# Tuning a minibinder against an OsmC family protein

The target is an OsmC family protein from Actinomycetes, possibly a single domain of it. Its binding site is a helical surface where arginines and histidines lie alongside a small nonpolar patch.

Target sequence: MASGNVNVEHVDGDVYEIHVRGHHLTVDQPVDVGGTDKAPTPTELFAASLAACVSFYAGRYLDRHGDDRTGLRVHADFDMATDRPARVAAIRVTIDPPVGFPTDRIPALTAVARHCTIHNTLLNPPEVTITVE

The starting minibinder, 72 residues long: GMTPREMIRELKRLVDRYEAASGEEAKRLRAQANAAIDSILDALDARPDKEMNDEVDALYVELDALMARARQ

Modelled complex:
């Protein structure tokens, strides 16, 4: 059974570094809410993880059908909830397939992309435990 | 173990049964269908086959639509 480990450490102000399997990312906040705007927010990374997951599945679909991934793009928009508690209320993911992708295969591409791990996780949310030690 | 063609036949059977099911039976069949798809896609990633990919595409579209309706 695969499992994972992620560590986050404070750097300065609202800047944190995320470490996973020897890779690192930075997270921050926009200036208008007290950050330095040097990196995406946690909420932006949340939406980005879905878009990236969709990209992975769409790319493998193209490979299975003998299509070149060159030109594949995935875009996501998201909205924050207008009520409390603060949360992401909607994410809209758009797949731009490579030039010449057959329109009769769009439904299958869409179905495969909707089977990505992050989308599955959103539909079947994990148990979450938060503790202070 | 099962060949890719056998897995596709099993997937078709699971999707048909899921369409007709409700409650806990539907949940169990949905889980089995998704597992079958994962196995088939892994096999086709390793050895692509145009005819089987087309068949899987059709079954995948059907399963996705059924799952979307269940949430409404």
């Amino acid at each position: 059974m695969a499992s994972g480990n992620v560590n986050v450490e404070h750097v300065d102000g609202d800047v944190y570094e995320i470490h996973v399997r020897g890779h690192h990312l930075t997270v921050d906040q926009p200036v208008d809410v007290g950050g330095t705007d040097k990196a995406p927010t946690p909420t932006e990374l949340f939406a980005a993880s879905l878009a990236a997951c969709v990209s992975f599945y769409a790319g493998r679909y193209l490979d299975r059908h003998g299509d070149d991934r060159t030109g594949l793009r995935v875009h996501a928009d998201f909205d924050m909830a207008t009520d409390r508690p603060a949360r992401v209320a909607a994410i809209r993911v758009t797949i731009d397939p490579p030039v010449g992708f057959p329109t009769d295969r769009i439904p299958a591409l869409t179905a495969v992309a909707r089977h990505c791990t992050i989308h599955n996780t959103l539909l079947n949310p994990p148990e979450v435990t938060i503790t202070v030690e | 173990g099962m060949t890719p063609r056998e897995m596709i036949r099993e997937l078709k059977r699971l999707v048909d049964r899921y369409e007709a099911a409700s409650g806990e039976e539907a949940k169990r069949l949905r889980a089995q269908a998704n597992a079958a798809i994962d196995s088939i896609l892994d096999a086709l990633d390793a050895r692509p086959d145009k005819e089987m990919n087309d068949e899987v595409d059709a079954l995948y579209v059907e399963l996705d639509a059924l799952m979307a309706r269940a949430r409404q």

On the target, Y61, R64 and H65 form one part of the site, while P107, A108, A111 and V112 make up the nonpolar patch, flanked by R105, R114, H115, N120 and L123. The binder meets this surface with helices 2 and 3 and the loop between them.

All structures and changes in binding here are computed, not measured. Each mutant is made from the best design so far, the incumbent, and compared with it.

## Around the target's R114, H115 and L123

What does R71→V do at the end of the binder's helix 3?

Prediction: The mutation is neutral, and the starting design remains the incumbent. Arginine rests against the target's L123, whereas the shorter valine finds no lasting partner. Elsewhere, binder I37 and D38 settle against target H115, and binder D45 stops packing against target R64. The L123 contact seems to be either minor or easily compensated.

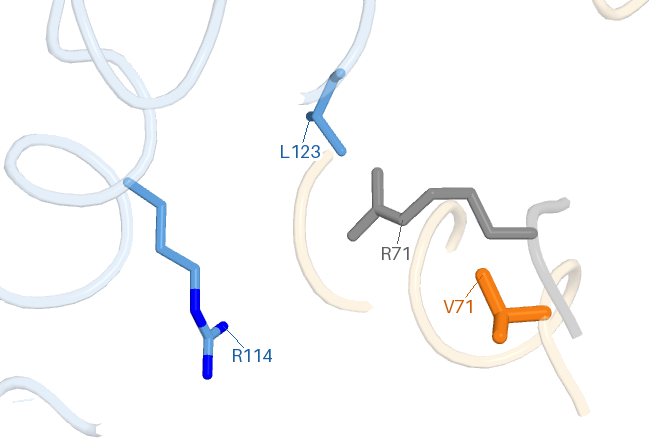
R71→V beside target R114 and L123, with the old side chain in gray, the new one in orange and the target's residues in blue. These views use one predicted model apiece and draw its polar contacts as dashes; some don't hold up in repeat predictions, and the text doesn't count them.

How does Y60→K fare in the middle of helix 3?

Prediction: The modelled interaction is about as strong as before, so tyrosine stays. Its ring lies across target A111, V112 and H115 and hydrogen-bonds to H115. Lysine still touches A111 and H115 but bonds to the backbone of A111 instead. Its long carbon chain may replace enough of the ring's surface to break even.

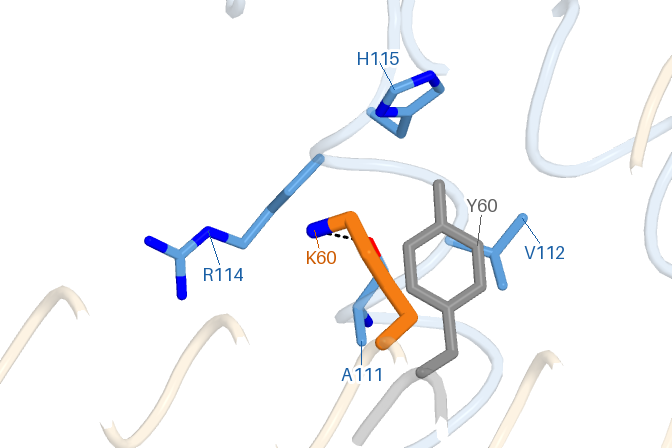
Y60→K with target residues A111, V112, R114 and H115.

What follows from L41→W on helix 2?

Prediction: This mutant comes out ahead and becomes the incumbent. Leucine leans on target R64, but the binder now shifts its pose, and tryptophan lies against target V112 and H115, hydrogen-bonding to the latter. A broad ring with a polar NH plausibly suits this meeting of nonpolar and polar surface. In the new pose, binder D57 gains a salt bridge to target R105, while binder N34 and D38 lose their contacts with H115 and binder D45 loses its bridge to target R60.

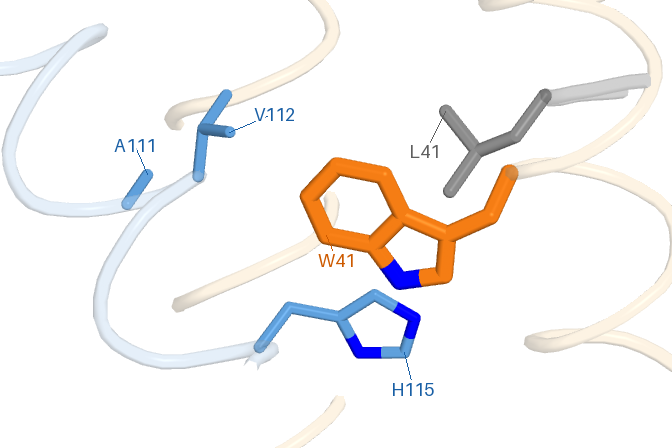
L41→W with target A111, V112 and H115, the old binder laid onto the new pose.

Does A68→Q, late in helix 3, change anything?

Prediction: Binding is expected to stay much the same, and the mutation is not kept. Alanine has no regular contact with the target, while glutamine reaches target R114, and binder R71 no longer sits near that like charge. Extra contact here apparently adds little.

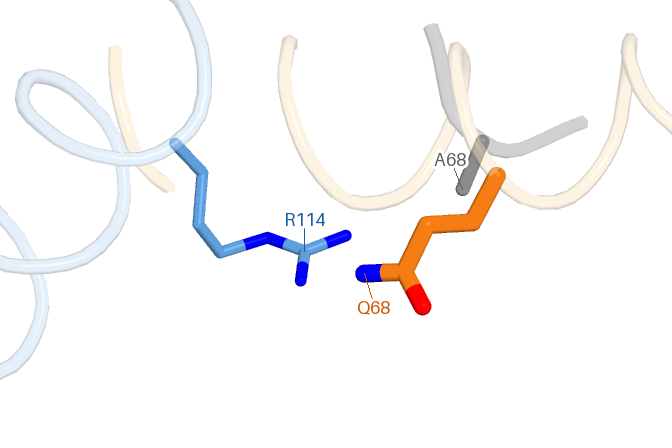
A68→Q next to target R114.

## The binder's loop and the first half of helix 3

What is the effect of D49→L in the loop?

Prediction: The mutant finishes level with the incumbent, which keeps its aspartate. D49 sits against target R64, and leucine touches both R64 and H65. The added nonpolar contact may simply offset the loss of a negative charge near an arginine.

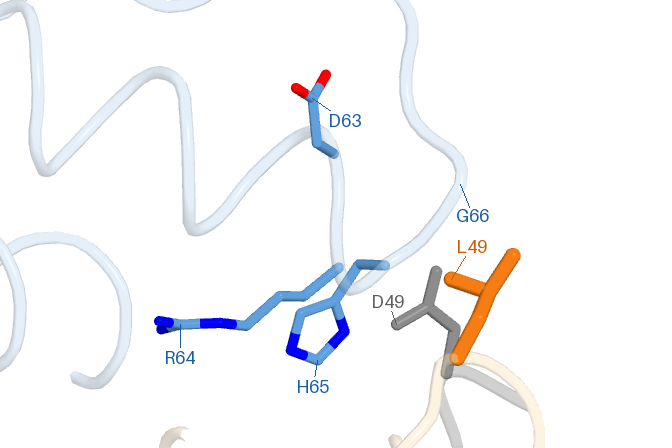
D49→L among target D63, R64, H65 and G66.

How does the complex respond to D57→P, early in helix 3?

Prediction: The modelled interaction gets weaker, and D57 is retained. Aspartate hydrogen-bonds to target Y61, pairs with R105 and touches A108. With proline, the binder cannot be placed reliably, so its new contacts are unknown. Losing the polar bonds is a likely cause, and proline may also disturb the helix.

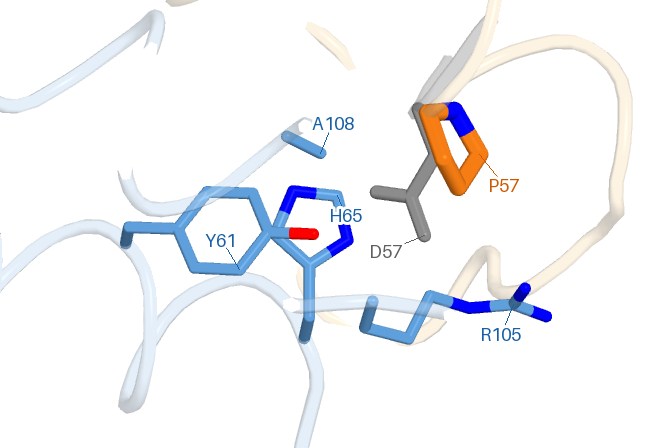
D57→P with target Y61, H65, R105 and A108.

What about V61→E, one turn further along?

Prediction: The mutation is predicted to be strongly deleterious and is dropped. Valine fits against target P107 and A108, part of the nonpolar patch. The mutant's pose is too uncertain to interpret, but a carboxylate in that spot would presumably give up water without finding a charged partner.

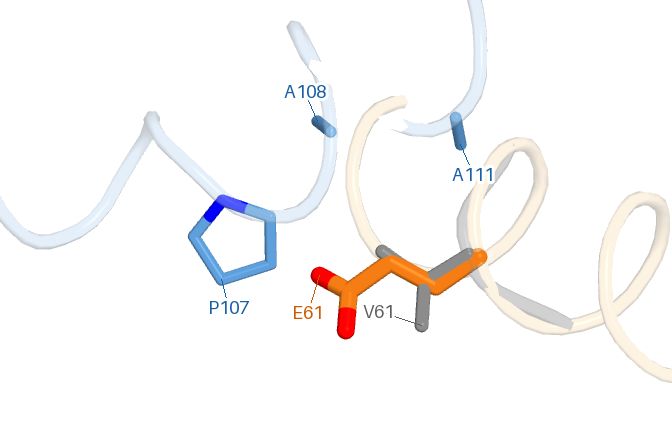
V61→E facing target P107, A108 and A111.

Back at position 57, what does D57→Y do?

Prediction: This mutant falls far behind, leaving the incumbent in place. No dependable pose emerges to show what tyrosine touches. It can form hydrogen bonds, but it is bulky and uncharged, and probably cannot reproduce the fit of aspartate among target Y61, R105 and A108.

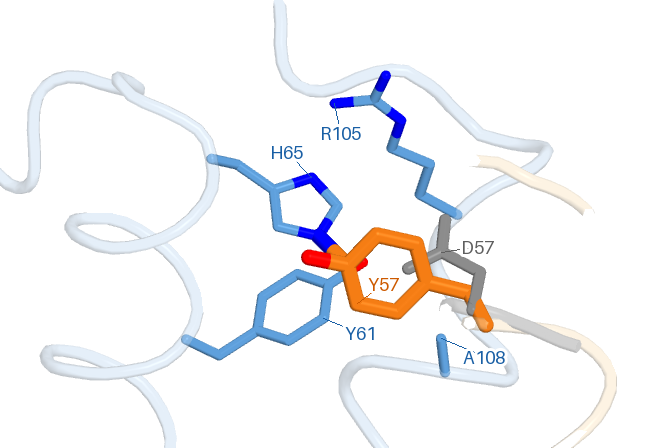
D57→Y alongside target Y61, H65, R105 and A108.

## Helix 3 opposite the target's R114, H115 and N120

How does M67→K affect the complex?

Prediction: It is predicted to stabilize the complex and joins W41 in the incumbent. Methionine only grazes target H115 and N120, whereas lysine hydrogen-bonds to both. The side chains have similar reach, so the amino tip is the likely advantage beside these polar residues. Meanwhile, binder Y60 gains a hydrogen bond to target R64, and binder D57 gives up its salt bridge to target R105, suggesting that this bridge is dispensable.

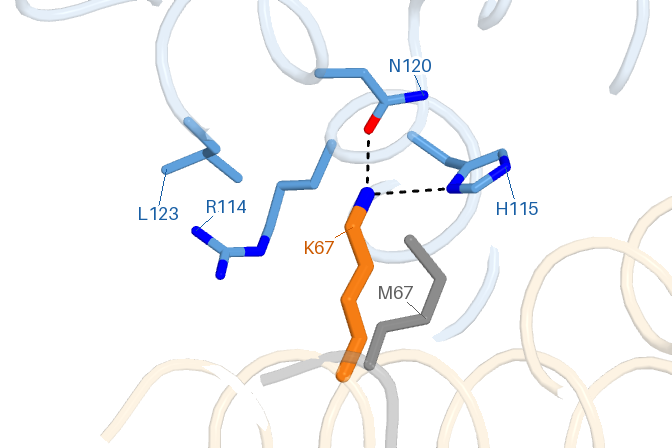
M67→K with target R114, H115, N120 and L123.

What happens with D64→H, a turn earlier on the same helix?

Prediction: The modelled interaction gets much weaker, so aspartate stays. Binder D64 touches target A111 and forms a salt bridge with R114. Histidine contacts both and even hydrogen-bonds to R114, but a mostly neutral ring appears to be a poor substitute for a negative charge. Hydrogen bonds also disappear between binder W41 and target H115, and between the backbone of binder L44 and R47 and target R64.

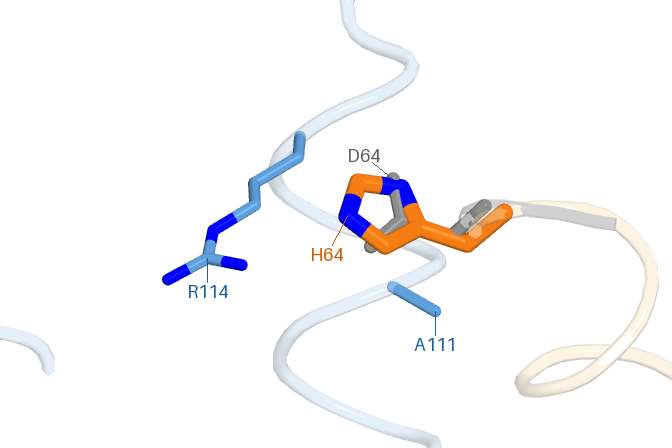
D64→H beside target A111 and R114.

## The target's arginines, R64 and R114

What comes of reversing a charge on helix 2 with D45→K?

Prediction: The mutation is predicted to weaken binding and is not carried forward. Aspartate forms a salt bridge with target R64, while lysine merely lies against it. Binder L44 and R47 lose their backbone bonds to that arginine, and binder D49 no longer rests on it. New contacts between binder N53 and target H65 apparently cannot make up for placing like charges together.

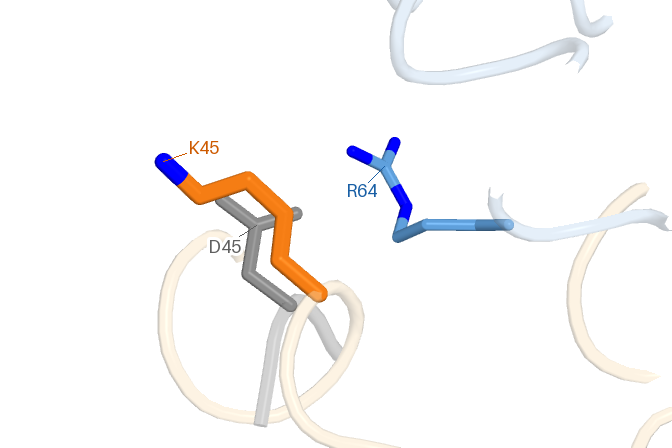
D45→K next to target R64.

And R47→L, in the adjoining loop?

Prediction: This mutant comes out far ahead and becomes the incumbent, now carrying W41, L47 and K67. Both arginine and leucine hydrogen-bond to target R64 through their backbone, so the contacts do not explain the gain. Leucine may favor a suitable loop shape, or removing a positive charge may ease the approach to R64.

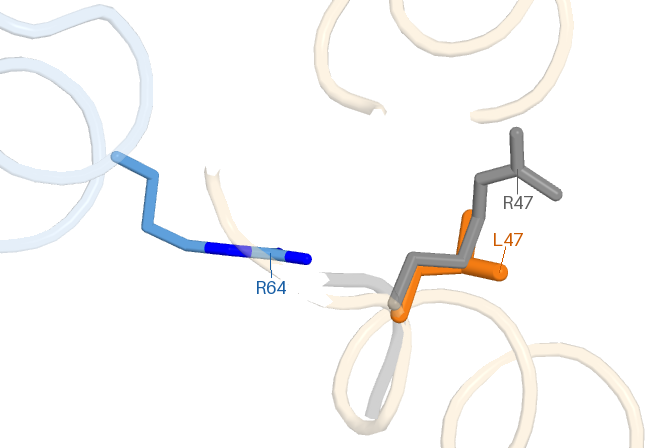
R47→L with target R64.

How does a charge reversal on helix 3, D64→K, turn out?

Prediction: It is expected to destabilize the complex greatly, and the incumbent stands. Lysine lies against target A111 and R114, but the salt bridge gives way to neighboring positive charges. Together with the histidine mutant, this suggests that binder position 64 needs to complement the charge of R114 as well as touch it.

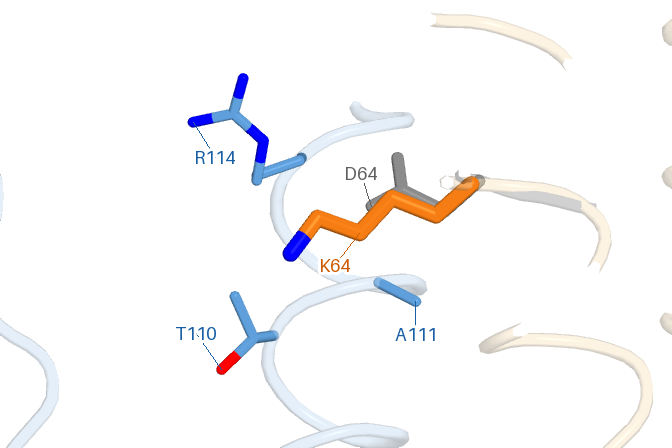
D64→K among target T110, A111 and R114.

What does L47→D do in the loop?

Prediction: Modelled binding becomes much weaker, and leucine is kept. The backbone bond from position 47 to target R64 vanishes, and aspartate makes no stable contact in its place. R64 also loses its bond to the backbone of binder L44, along with its packing and salt bridge with binder D49. Since leucine outperforms residues of either charge, loop shape or nonpolar character probably matters more here than attraction to the arginine.

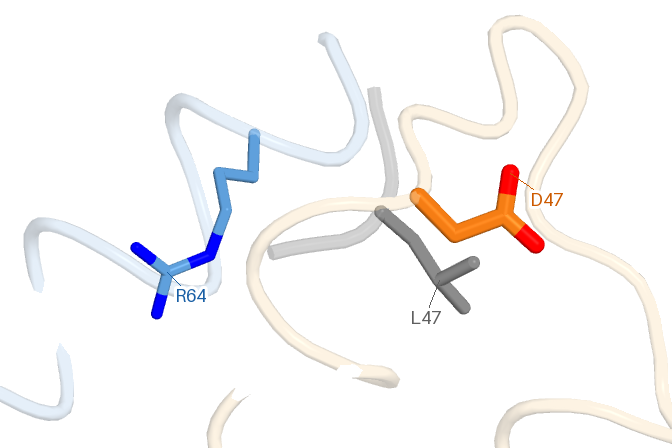
L47→D near target R64.

## Beside the target's Y61 and H65

What is the result of shortening a helix 3 side chain with D57→A?

Prediction: The mutant lands far behind and is set aside. In the incumbent, D57 hydrogen-bonds to target Y61 and H65 and nestles against Y61 and A108. Alanine touches only target R105. Binder D54 picks up a salt bridge to R105, and binder Y60 replaces binder M52 against Y61, but these adjustments seem unable to repay the lost hydrogen bonds.

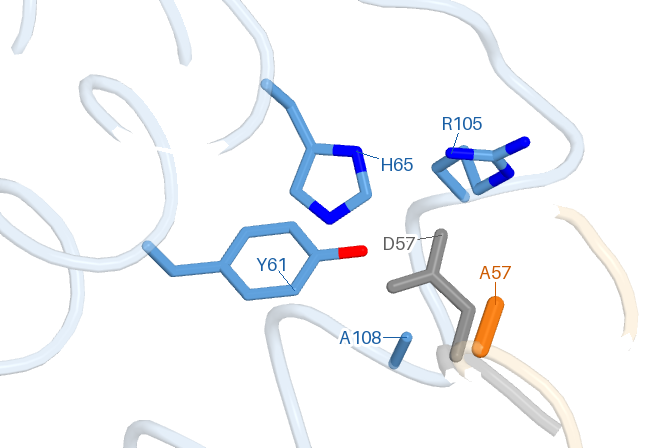
D57→A with target Y61, H65, R105 and A108.

How does the longer side chain of D57→M compare?

Prediction: It is predicted to weaken binding sharply, so D57 remains. Methionine reaches target H65, R105 and A108 but makes none of aspartate's hydrogen bonds to Y61 and H65. With proline, tyrosine, alanine and methionine all behind, the likeliest reading is that this spot favors a compact, charged hydrogen-bond acceptor.

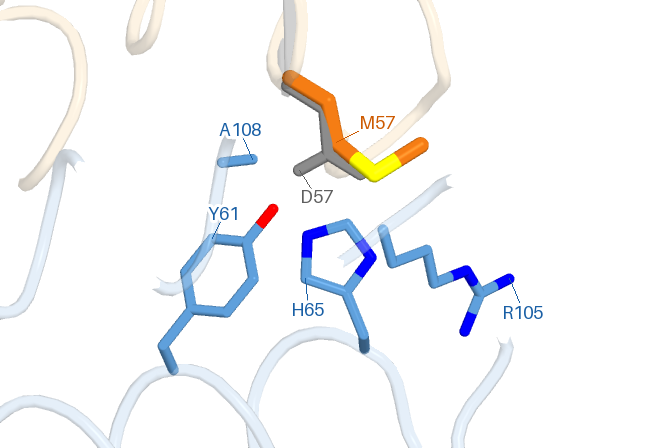
D57→M beside target Y61, H65, R105 and A108.

## The interface as a whole

The best design of the series combines L41→W, R47→L and M67→K. It comes out far ahead of the starting design in the prediction, and its interface is modelled with confidence.

Final sequence: GMTPREMIRELKRLVDRYEAASGEEAKRLRAQANAAIDSIWDALDALPDKEMNDEVDALYVELDALKARARQ

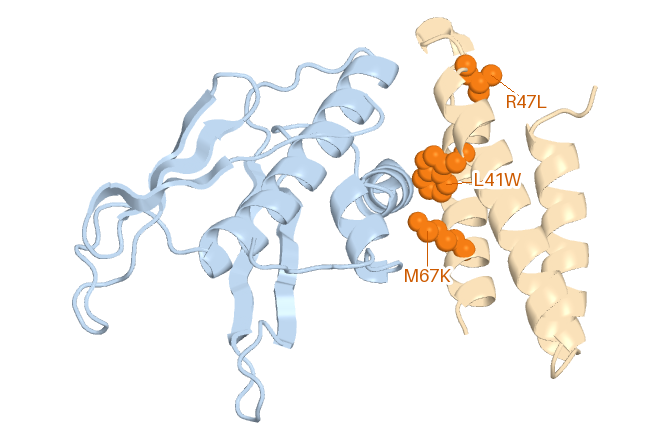
The whole final complex, with the target in pale blue, the binder in pale orange and the side chains that differ from the start as orange spheres.

What does this target want from a binder?

The predictions favor acidic side chains at particular binder positions: D45 against target R64, D57 against Y61 and H65, and D64 against R114. Along the nonpolar patch, they favor a small hydrophobic residue, binder V61, on target P107 and A108, and a large aromatic one, binder W41, on target V112 and H115. A long hydrogen-bond donor, binder K67, suits target H115 and N120. In the binder's loop, nonpolar leucine is preferred at 47, where the backbone holds target R64.

Binder positions 49, 60, 68 and 71 each tolerate the one substitution tried, with no predicted gain. The predictions argue against a positive charge at 45 or 64, either charge at 47, an acid at 61, and trading the carboxylate at 57 or 64 for an uncharged side chain, even one that still touches the target.